Engineer: The target is an alpha/beta fold hydrolase from Streptosporangium: MADVAAVVDEVGLHRPVIVGHSLGGMVAALWAGEHPECPLAVNLDGHGNPTRPGQFLGLDEASAARACREMTLFLGEMGQGLPASLVQVMREVDALDLFAAYRAALCPLLVVSGDGMAFSGMFPEHLVSAWEAYCAWLRHELKAAARESSLVREASLPTGHDPHLEDPEALLRLLVGHLGQLNQEERSG

The starting minibinder is: MSLLSAKIIEIEDKGETYPILSIVPPGYMEIASKRATSPLAKAFGEPKNYRIVIDDDGNISVYELDN

Here is the predicted structure of the unmutated complex.
């Protein structure tokens, strides 16, 4: 957060829109909770990885526990070879109550979800359904946060993790649609 | 430790200009620049500053900004 504020000051941006992708998207969500003056913060498919069985929607207790164990083991193996500092940040991100952070927003916050990467070859076949259950949980919790706070808005695009590369025009139209609406409200006030 | 990379995008639409600070994981812009295949995708993904202009007809133009 301090690094983002320093960049804003250094380049002289006045009330910038904050758009973050992946880890940057989670930073944008936290920015919204600290900066009521921000006209819009946008989280592009930023979320942690699953850490507990309750995050696997639609599974019975035994299946959720197994999905959680196997998924966290797989993701831990994928993280081997990464710098220790990055691994620590990822653990802190995974532990963050993301949806409490969304509900704490003090400025408009748009959360854009991709469809997940469940079957594309990122996951072994036996973990695809577990990842889909996690993505379903993420969507369920996001919709709840959007119902609980008028500042939290959600959108989904039929893309993978990188909506800004895979369907940049759809993203652009989402952004200008929200910015135009917010700008019109500011003039009328 | 630097956890993030940032760049500026300006969007001009209906006579308004919106300054955007785009924030991504470290090293991501270099990887994304190889995957971005259209001018608009490059504006979002490359480690350069861009202006995106939507004209009155809805046409999108992309301009690289000077540093």
């Amino acid at each position: 957060m301090a690094d983002v504020a320093a960049v804003v000051d250094e380049v002289g941006l006045h009330r910038p829109v904050i758009v973050g992708h992946s880890l940057g998207g989670m930073v944008a969500a936290l920015w919204a909770g600290e900066h009521p003056e921000c006209p819009l913060a946008v989280n592009l498919d930023g979320h942690g990885n699953p850490t507990r069985p309750g995050q696997f929607l639609g599974l019975d207790e035994a299946s959720a526990a197994r999905a959680c164990r196997e998924m966290t083991l797989f993701l831990g193996e994928m993280g081997q070879g990464l710098p220790a500092s990055l691994v620590q940040v990822m653990r802190e991100v995974d532990a963050l109550d993301l949806f409490a952070a969304y509900r704490a927003a003090l400025c408009p916050l748009l959360v854009v979800s991709g469809d997940g990467m469940a079957f594309s070859g990122m996951f072994p076949e036996h973990l695809v359904s577990a990842w889909e259950a996690y993505c379903a949980w993420l969507r369920h919790e996001l919709k709840a946060a959007a119902r609980e706070s008028s500042l939290v808005r959600e959108a989904s695009l039929p893309t993978g993790h990188d909506p800004h590369l895979e369907d940049p025009e759809a993203l652009l139209r989402l952004l200008v649609g929200h910015l135009g609406q917010l700008n019109q409200e500011e003039r009328s006030g | 430790m630097s956890l993030l990379s940032a760049k500026i995008i300006e969007i001009e639409d209906k006579g308004e200009t919106y300054p955007i600070l785009s924030i991504v994981p470290p090293g991501y812009m270099e990887i994304a620049s190889k995957r971005a295949t259209s001018p608009l995708a490059k504006a979002f993904g490359e480690p350069k500053n861009y202006r995106i202009v939507i004209d009155d007809d809805g046409n999108i133009s992309v301009y690289e900004l000077d540093n």

Analyst: All structures and binding outcomes here come from computational predictions, not measurements.

Engineer: What happens to binding when the binder carries Tyr18Asp+Arg35Glu?

Analyst: It likely goes down sharply, so the starting design remains the incumbent. No reliable complex emerges. Tyr18 originally rests on target Leu179, and Arg35 forms salt bridges with target Asp162 and Glu166. The acids plausibly remove hydrophobic packing and turn attraction into repulsion.

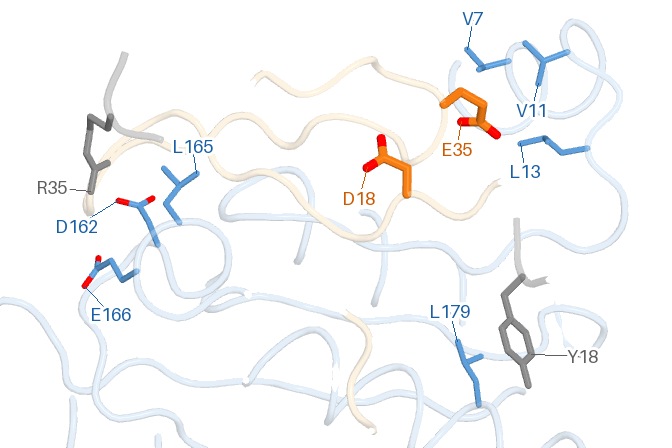
Tyr18Asp+Arg35Glu is overlaid on the earlier pose, with old side chains gray, new ones orange, and target residues, including Asp162, Glu166 and Leu179, blue. Each close-up shows one of several predicted models, with close polar atoms joined by dashes; a bond that most other predictions lack is treated as absent in the text.

Engineer: What is your best estimate of whether Pro19Arg+Leu21Val strengthens, weakens or preserves binding?

Analyst: It strengthens it, by this estimate, and becomes the incumbent. Both strand positions keep their backbone hydrogen bonds to the target. Arg19 adds packing against target Leu13, while Val21 trades target Val7 for Pro16. Proline generally suits strands poorly, so removing it may help, but neither replacement is tested alone.

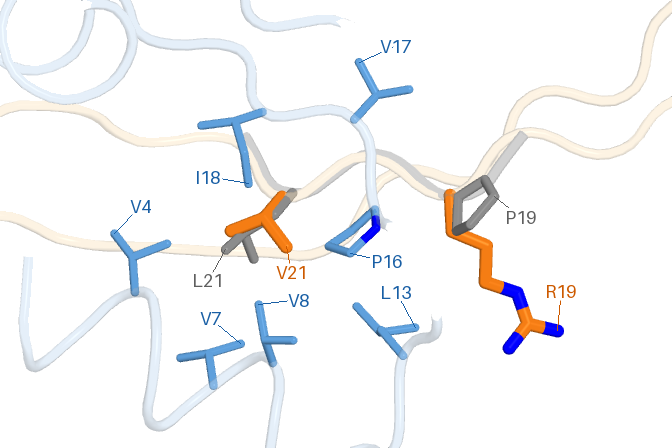
Pro19Arg+Leu21Val is shown with target Val7, Leu13, Pro16, Val17 and Ile18.

Engineer: Does Arg19Lys compromise recognition of the target?

Analyst: No, predicted recognition is essentially unaffected, and the incumbent stays. Lysine, also long and positive, keeps the contact with target Leu13 and the backbone bond to target Val17.

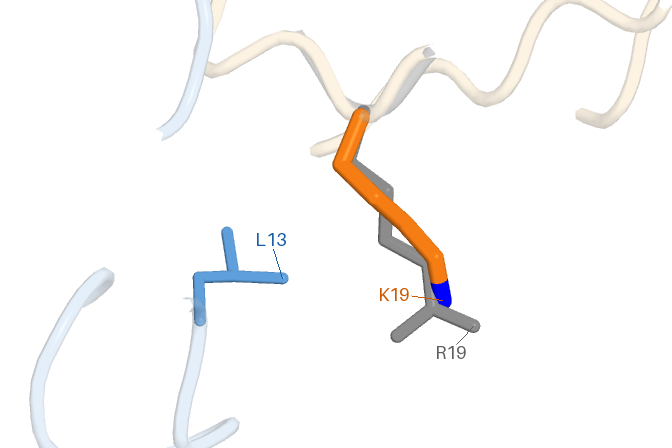
Arg19Lys is shown beside target Leu13.

Engineer: Does Ile20Leu+Ser22Lys cost us anything in binding?

Analyst: Yes, much of the predicted binding is lost, and the pair is dropped. In the incumbent's pairing strand, Ile20 lies against target Val17 and Val19, while binder Ser22 grazes the latter. The variant has no dependable pose, perhaps because lysine brings a charge into hydrophobic surroundings.

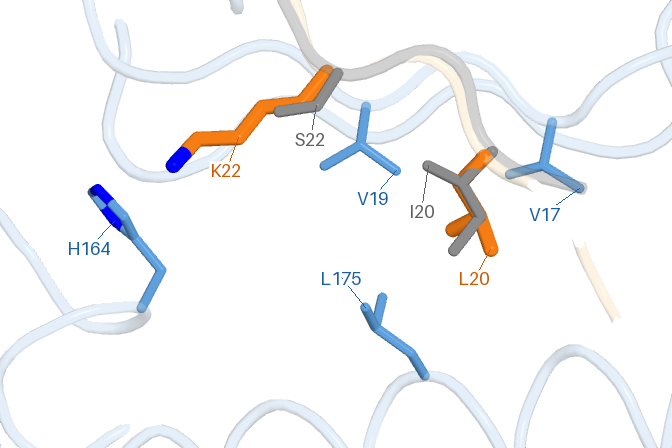
Ile20Leu+Ser22Lys is shown with target Val17, Val19, His164 and Leu175.

Engineer: Does the Arg35Glu+Phe44Tyr design bind less or more avidly than the incumbent?

Analyst: Less avidly, as modelled, so it is set aside. In the binder's first helix, Glu35 forfeits the salt bridges to target Asp162 and Glu166. In the second, Tyr44 keeps target His164, Pro168 and Leu171 but loses Leu172 and Leu175. Either charge repulsion or a hydroxyl among leucines could be responsible.

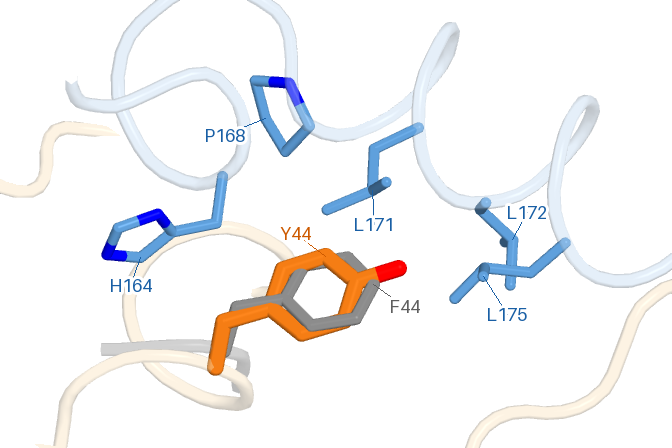
Phe44Tyr is shown with target His164, Pro168, Leu171, Leu172 and Leu175.

Engineer: What happens to binding in the Asp13Gly+Tyr28Lys design?

Analyst: It likely goes down, and the incumbent stands. Gly13, in the binder's first strand, has no side chain to reach target Val176. Helical Lys28 still meets target His21 but lacks tyrosine's hydrogen bond to target Asp162. Binder Ile54 also loses target Val176, so several losses may contribute.

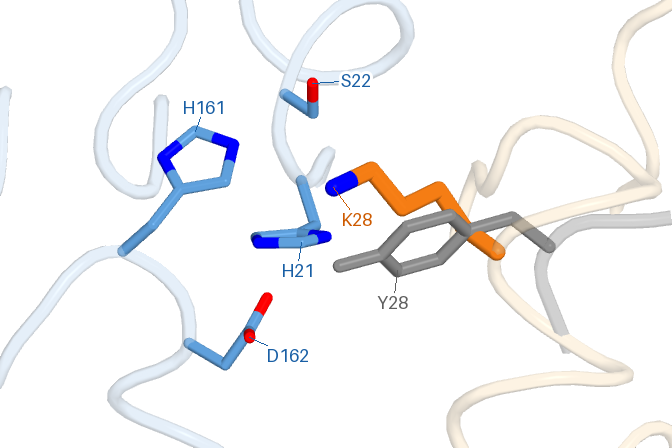
Tyr28Lys is shown with target His21, Ser22, His161 and Asp162.

Engineer: Would you estimate that Arg19Glu+Val21Leu strengthens, weakens or preserves binding?

Analyst: It preserves it, by this estimate, so we keep Arg19 and Val21. The backbone bonds persist, Glu19 still touches target Leu13, and Leu21 exchanges target Pro16 for Leu13. This design differs from the start only at position 19, suggesting that the earlier gain owes more to replacing proline than to adding positive charge.

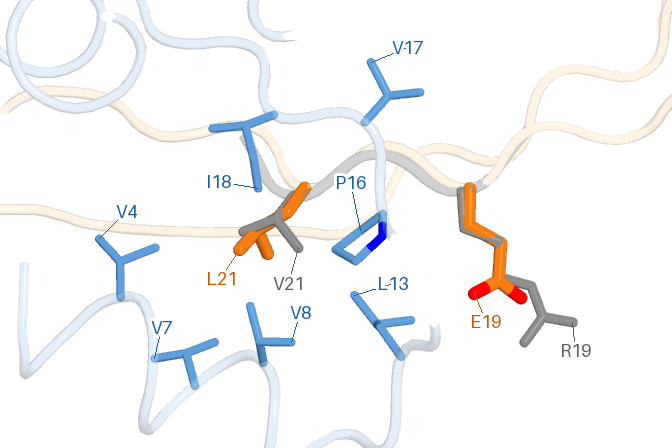
Arg19Glu+Val21Leu is shown with target Leu13, Pro16, Val17 and Ile18.

Engineer: Does Val21Trp+Tyr28Lys compromise recognition?

Analyst: No, modelled recognition is about the same, and neither replacement is kept. Trp21 retains the backbone bonds and reaches further, to target Val4, Val7, Val8 and Leu13. Lys28 again lacks the bond to target Asp162. The extra packing may offset that loss, or the loss may simply matter little.

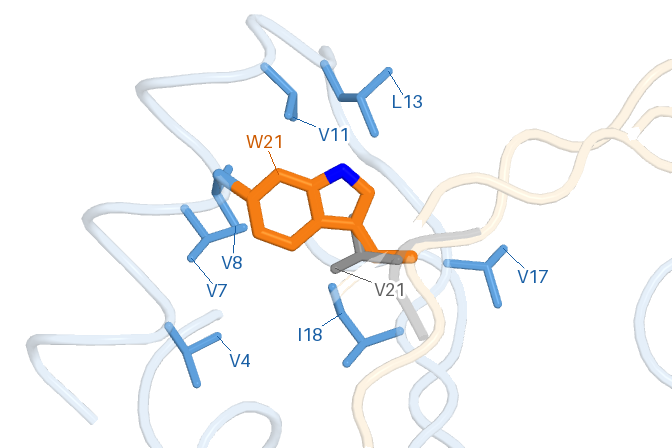
Val21Trp is shown with target Val4, Val7, Val8, Leu13 and Ile18.

Engineer: Does Ile20Leu+Arg35Lys cost us any binding?

Analyst: No cost is predicted; binding holds, as does the incumbent. Leu20 covers target Val17 and Val19 as isoleucine does, which points to Lys22 as the likelier problem in Ile20Leu+Ser22Lys. Lys35 keeps target Leu165 without the salt bridges, so those seem dispensable here, though new contacts from binder Ile8 and Ala41 may compensate.

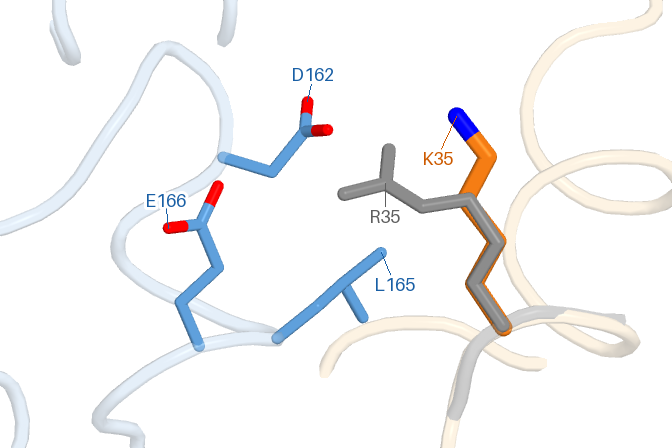
Arg35Lys is shown with target Asp162, Leu165 and Glu166.

Engineer: Is binding less or more avid with Tyr18Leu+Ile52Leu than with the incumbent?

Analyst: Far less avid, by prediction, so both are discarded. Leu18 still meets target Leu179 but cannot make the incumbent tyrosine's hydrogen bond to target Asn183. Leu52, in the binder's third strand, stays on target Leu172, while nearby Ile54 loses target Val176. The missing bond or shifted packing may matter, but these modest changes don't fully explain so large a drop.

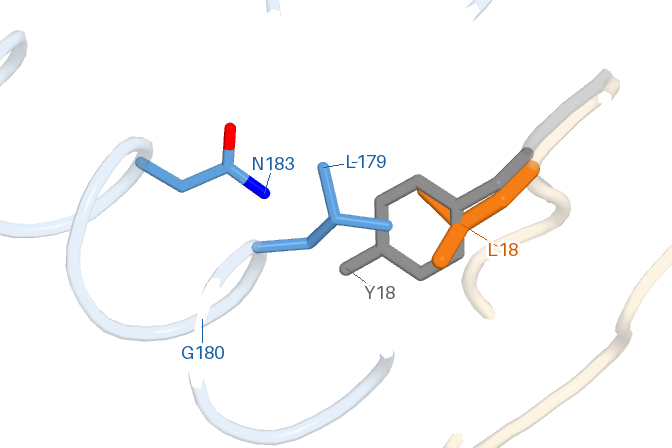
Tyr18Leu is shown with target Leu179, Gly180 and Asn183.

Engineer: What happens to binding with Leu3Asn+Glu16Lys?

Analyst: It likely stays put, and the incumbent is unchanged. In a binder loop, Asn3 only brushes target Val89, where leucine packs against it. On the pairing strand, Lys16 replaces a salt bridge to target Arg187 with a nearby like charge. Both original contacts therefore seem peripheral.

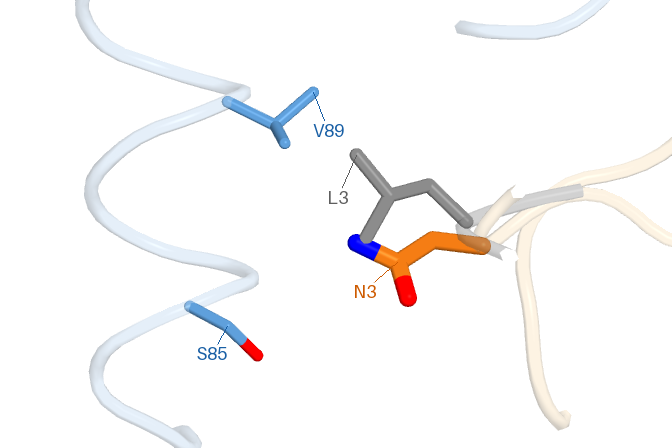
Leu3Asn is shown with target Ser85 and Val89.

Engineer: By your best estimate, does Met29Phe+Ile52Val strengthen, weaken or preserve binding?

Analyst: It strengthens it, by this estimate, giving a new incumbent. Neither methionine nor phenylalanine at helical position 29 makes a lasting target contact, and Val52 sits on target Leu172 just as isoleucine does. The contacts don't explain the gain or reveal which replacement supplies it.

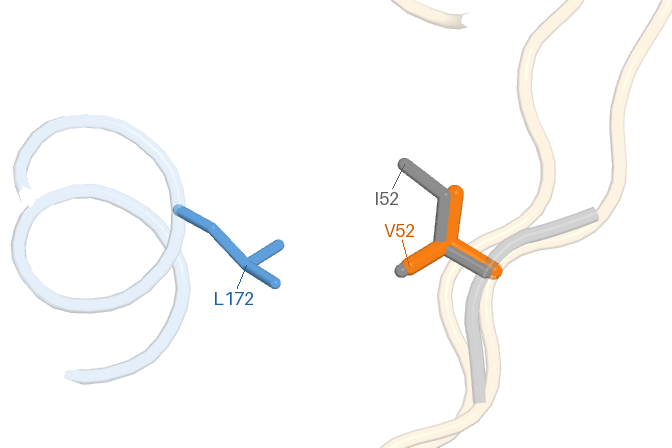
Ile52Val is shown beside target Leu172.

Engineer: Does Ser22Phe compromise recognition of the target?

Analyst: No, predicted recognition improves, and Phe22 joins the incumbent. Where serine only skims target Val19, the ring packs against target Val19, Leu44 and His164. It appears to fill a largely hydrophobic space beside the paired strands, outweighing contacts lost by binder Ile23, Ala41 and Phe44. That reading also fits the poor result for the design with lysine here.

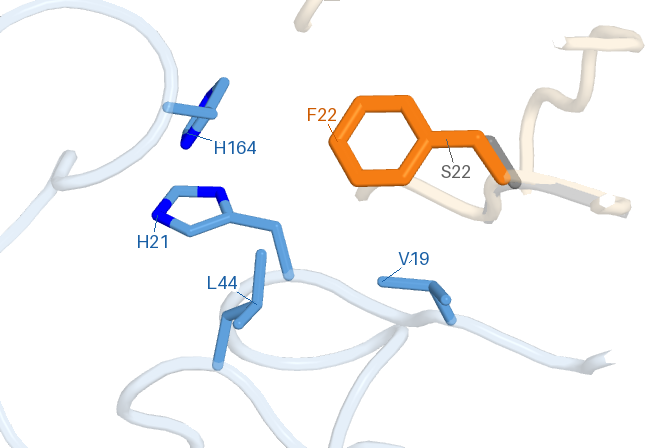
Ser22Phe is shown with target Val19, His21, Leu44 and His164.

Engineer: Does Met1Leu+Pro26Lys cost us anything in binding?

Analyst: Yes, the predicted loss is large, and neither is carried forward. The variant finds no convincing placement. Both positions lie in binder loops, where Met1 has no stable target contact and Pro26 hardly reaches target Leu23. Contacts explain little here, though proline's rigidity might shape the loop after the pairing strand.

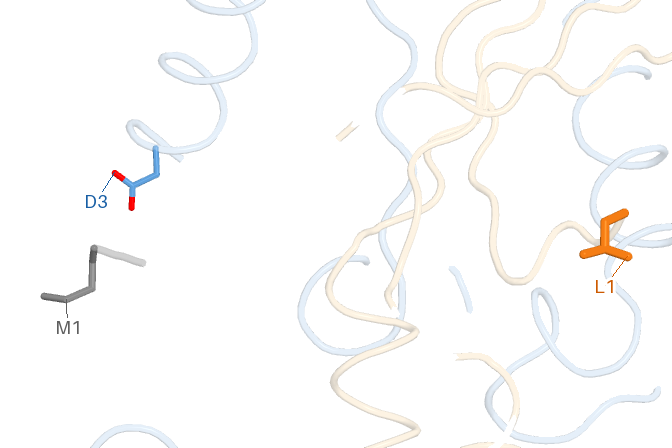
Met1Leu is overlaid on the earlier pose near target Asp3.

Engineer: Does the Ala41Ile design bind less or more avidly than the incumbent?

Analyst: Less avidly, as computed, so alanine stays. From the binder's second helix, Ala41 lightly touches target His164, Leu165 and Pro168. Isoleucine packs more fully against the latter two, but binder Arg35 loses its packing against target Asp162. The branched side chain may crowd this spot and disturb its neighbours.

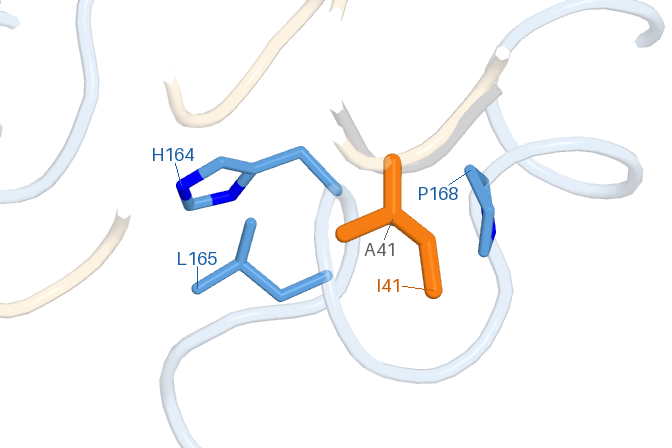
Ala41Ile is shown with target His164, Leu165 and Pro168.

Engineer: What happens to binding in the Val21Lys design?

Analyst: It likely falls steeply, so valine stays. Val21 nestles against target Pro16 and Ile18, with backbone bonds to target Val17 and Val19, whereas lysine yields no trustworthy complex. Since designs with leucine, valine and tryptophan all hold up, the probable trouble is burying a charge in this hydrophobic patch.

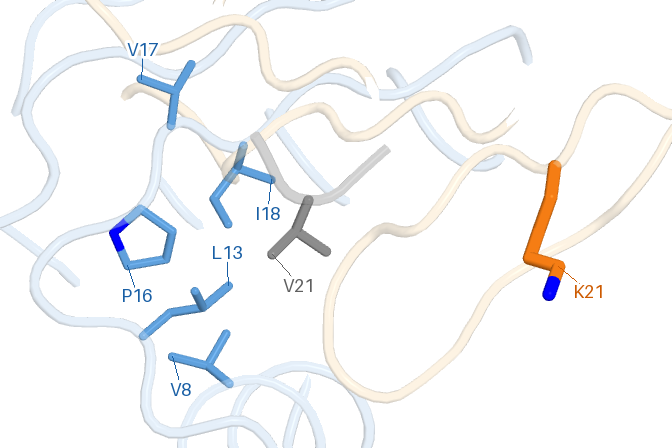
Val21Lys is overlaid on the earlier pose with target Val8, Leu13, Pro16, Val17 and Ile18.

Engineer: Which design is best overall?

Analyst: The one carrying Pro19Arg+Leu21Val+Ser22Phe+Met29Phe+Ile52Val, predicted to bind far better than the start through a confidently modelled interface. Its sequence is: MSLLSAKIIEIEDKGETYRIVFIVPPGYFEIASKRATSPLAKAFGEPKNYRVVIDDDGNISVYELDN

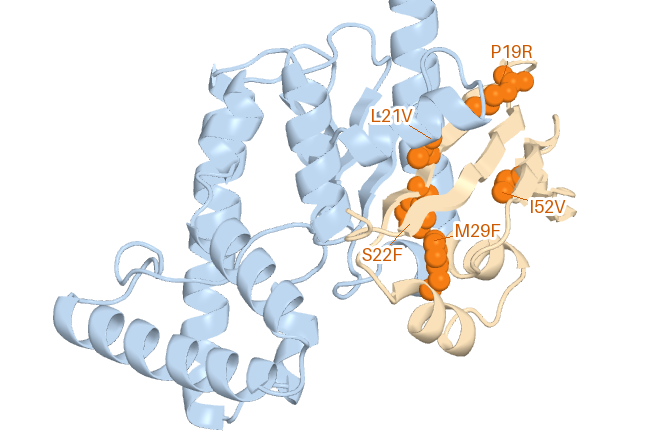
The whole final complex shows the target in pale blue, the binder in pale orange, and side chains that differ from the start as orange spheres.

Engineer: What does this target want from a binder?

Analyst: The predictions favor a strand whose positions 19, 21 and 23 form backbone bonds with target Val17, Val19 and His21. Binder position 19 accepts long side chains of either charge, while 20 through 23 suit hydrophobic ones, with Phe22 the clearest single gain. Binder Tyr18 is worth keeping for target Leu179 and Asn183.

Beside that strand, binder Leu40, Phe44, Val52, Ile54 and Ile60 give hydrophobic cover to the target helix from Pro168 to Val176. Binder Tyr28 and a positive residue at 35 suit the area around target Asp162, although their polar bonds do not appear essential.

The predictions argue against lysine at binder position 21, added bulk at 41 and, less directly, proline at 19 and lysine at 22. An acid at 35 and the removal of Tyr18 or Pro26 also look risky, though that evidence comes only from paired replacements.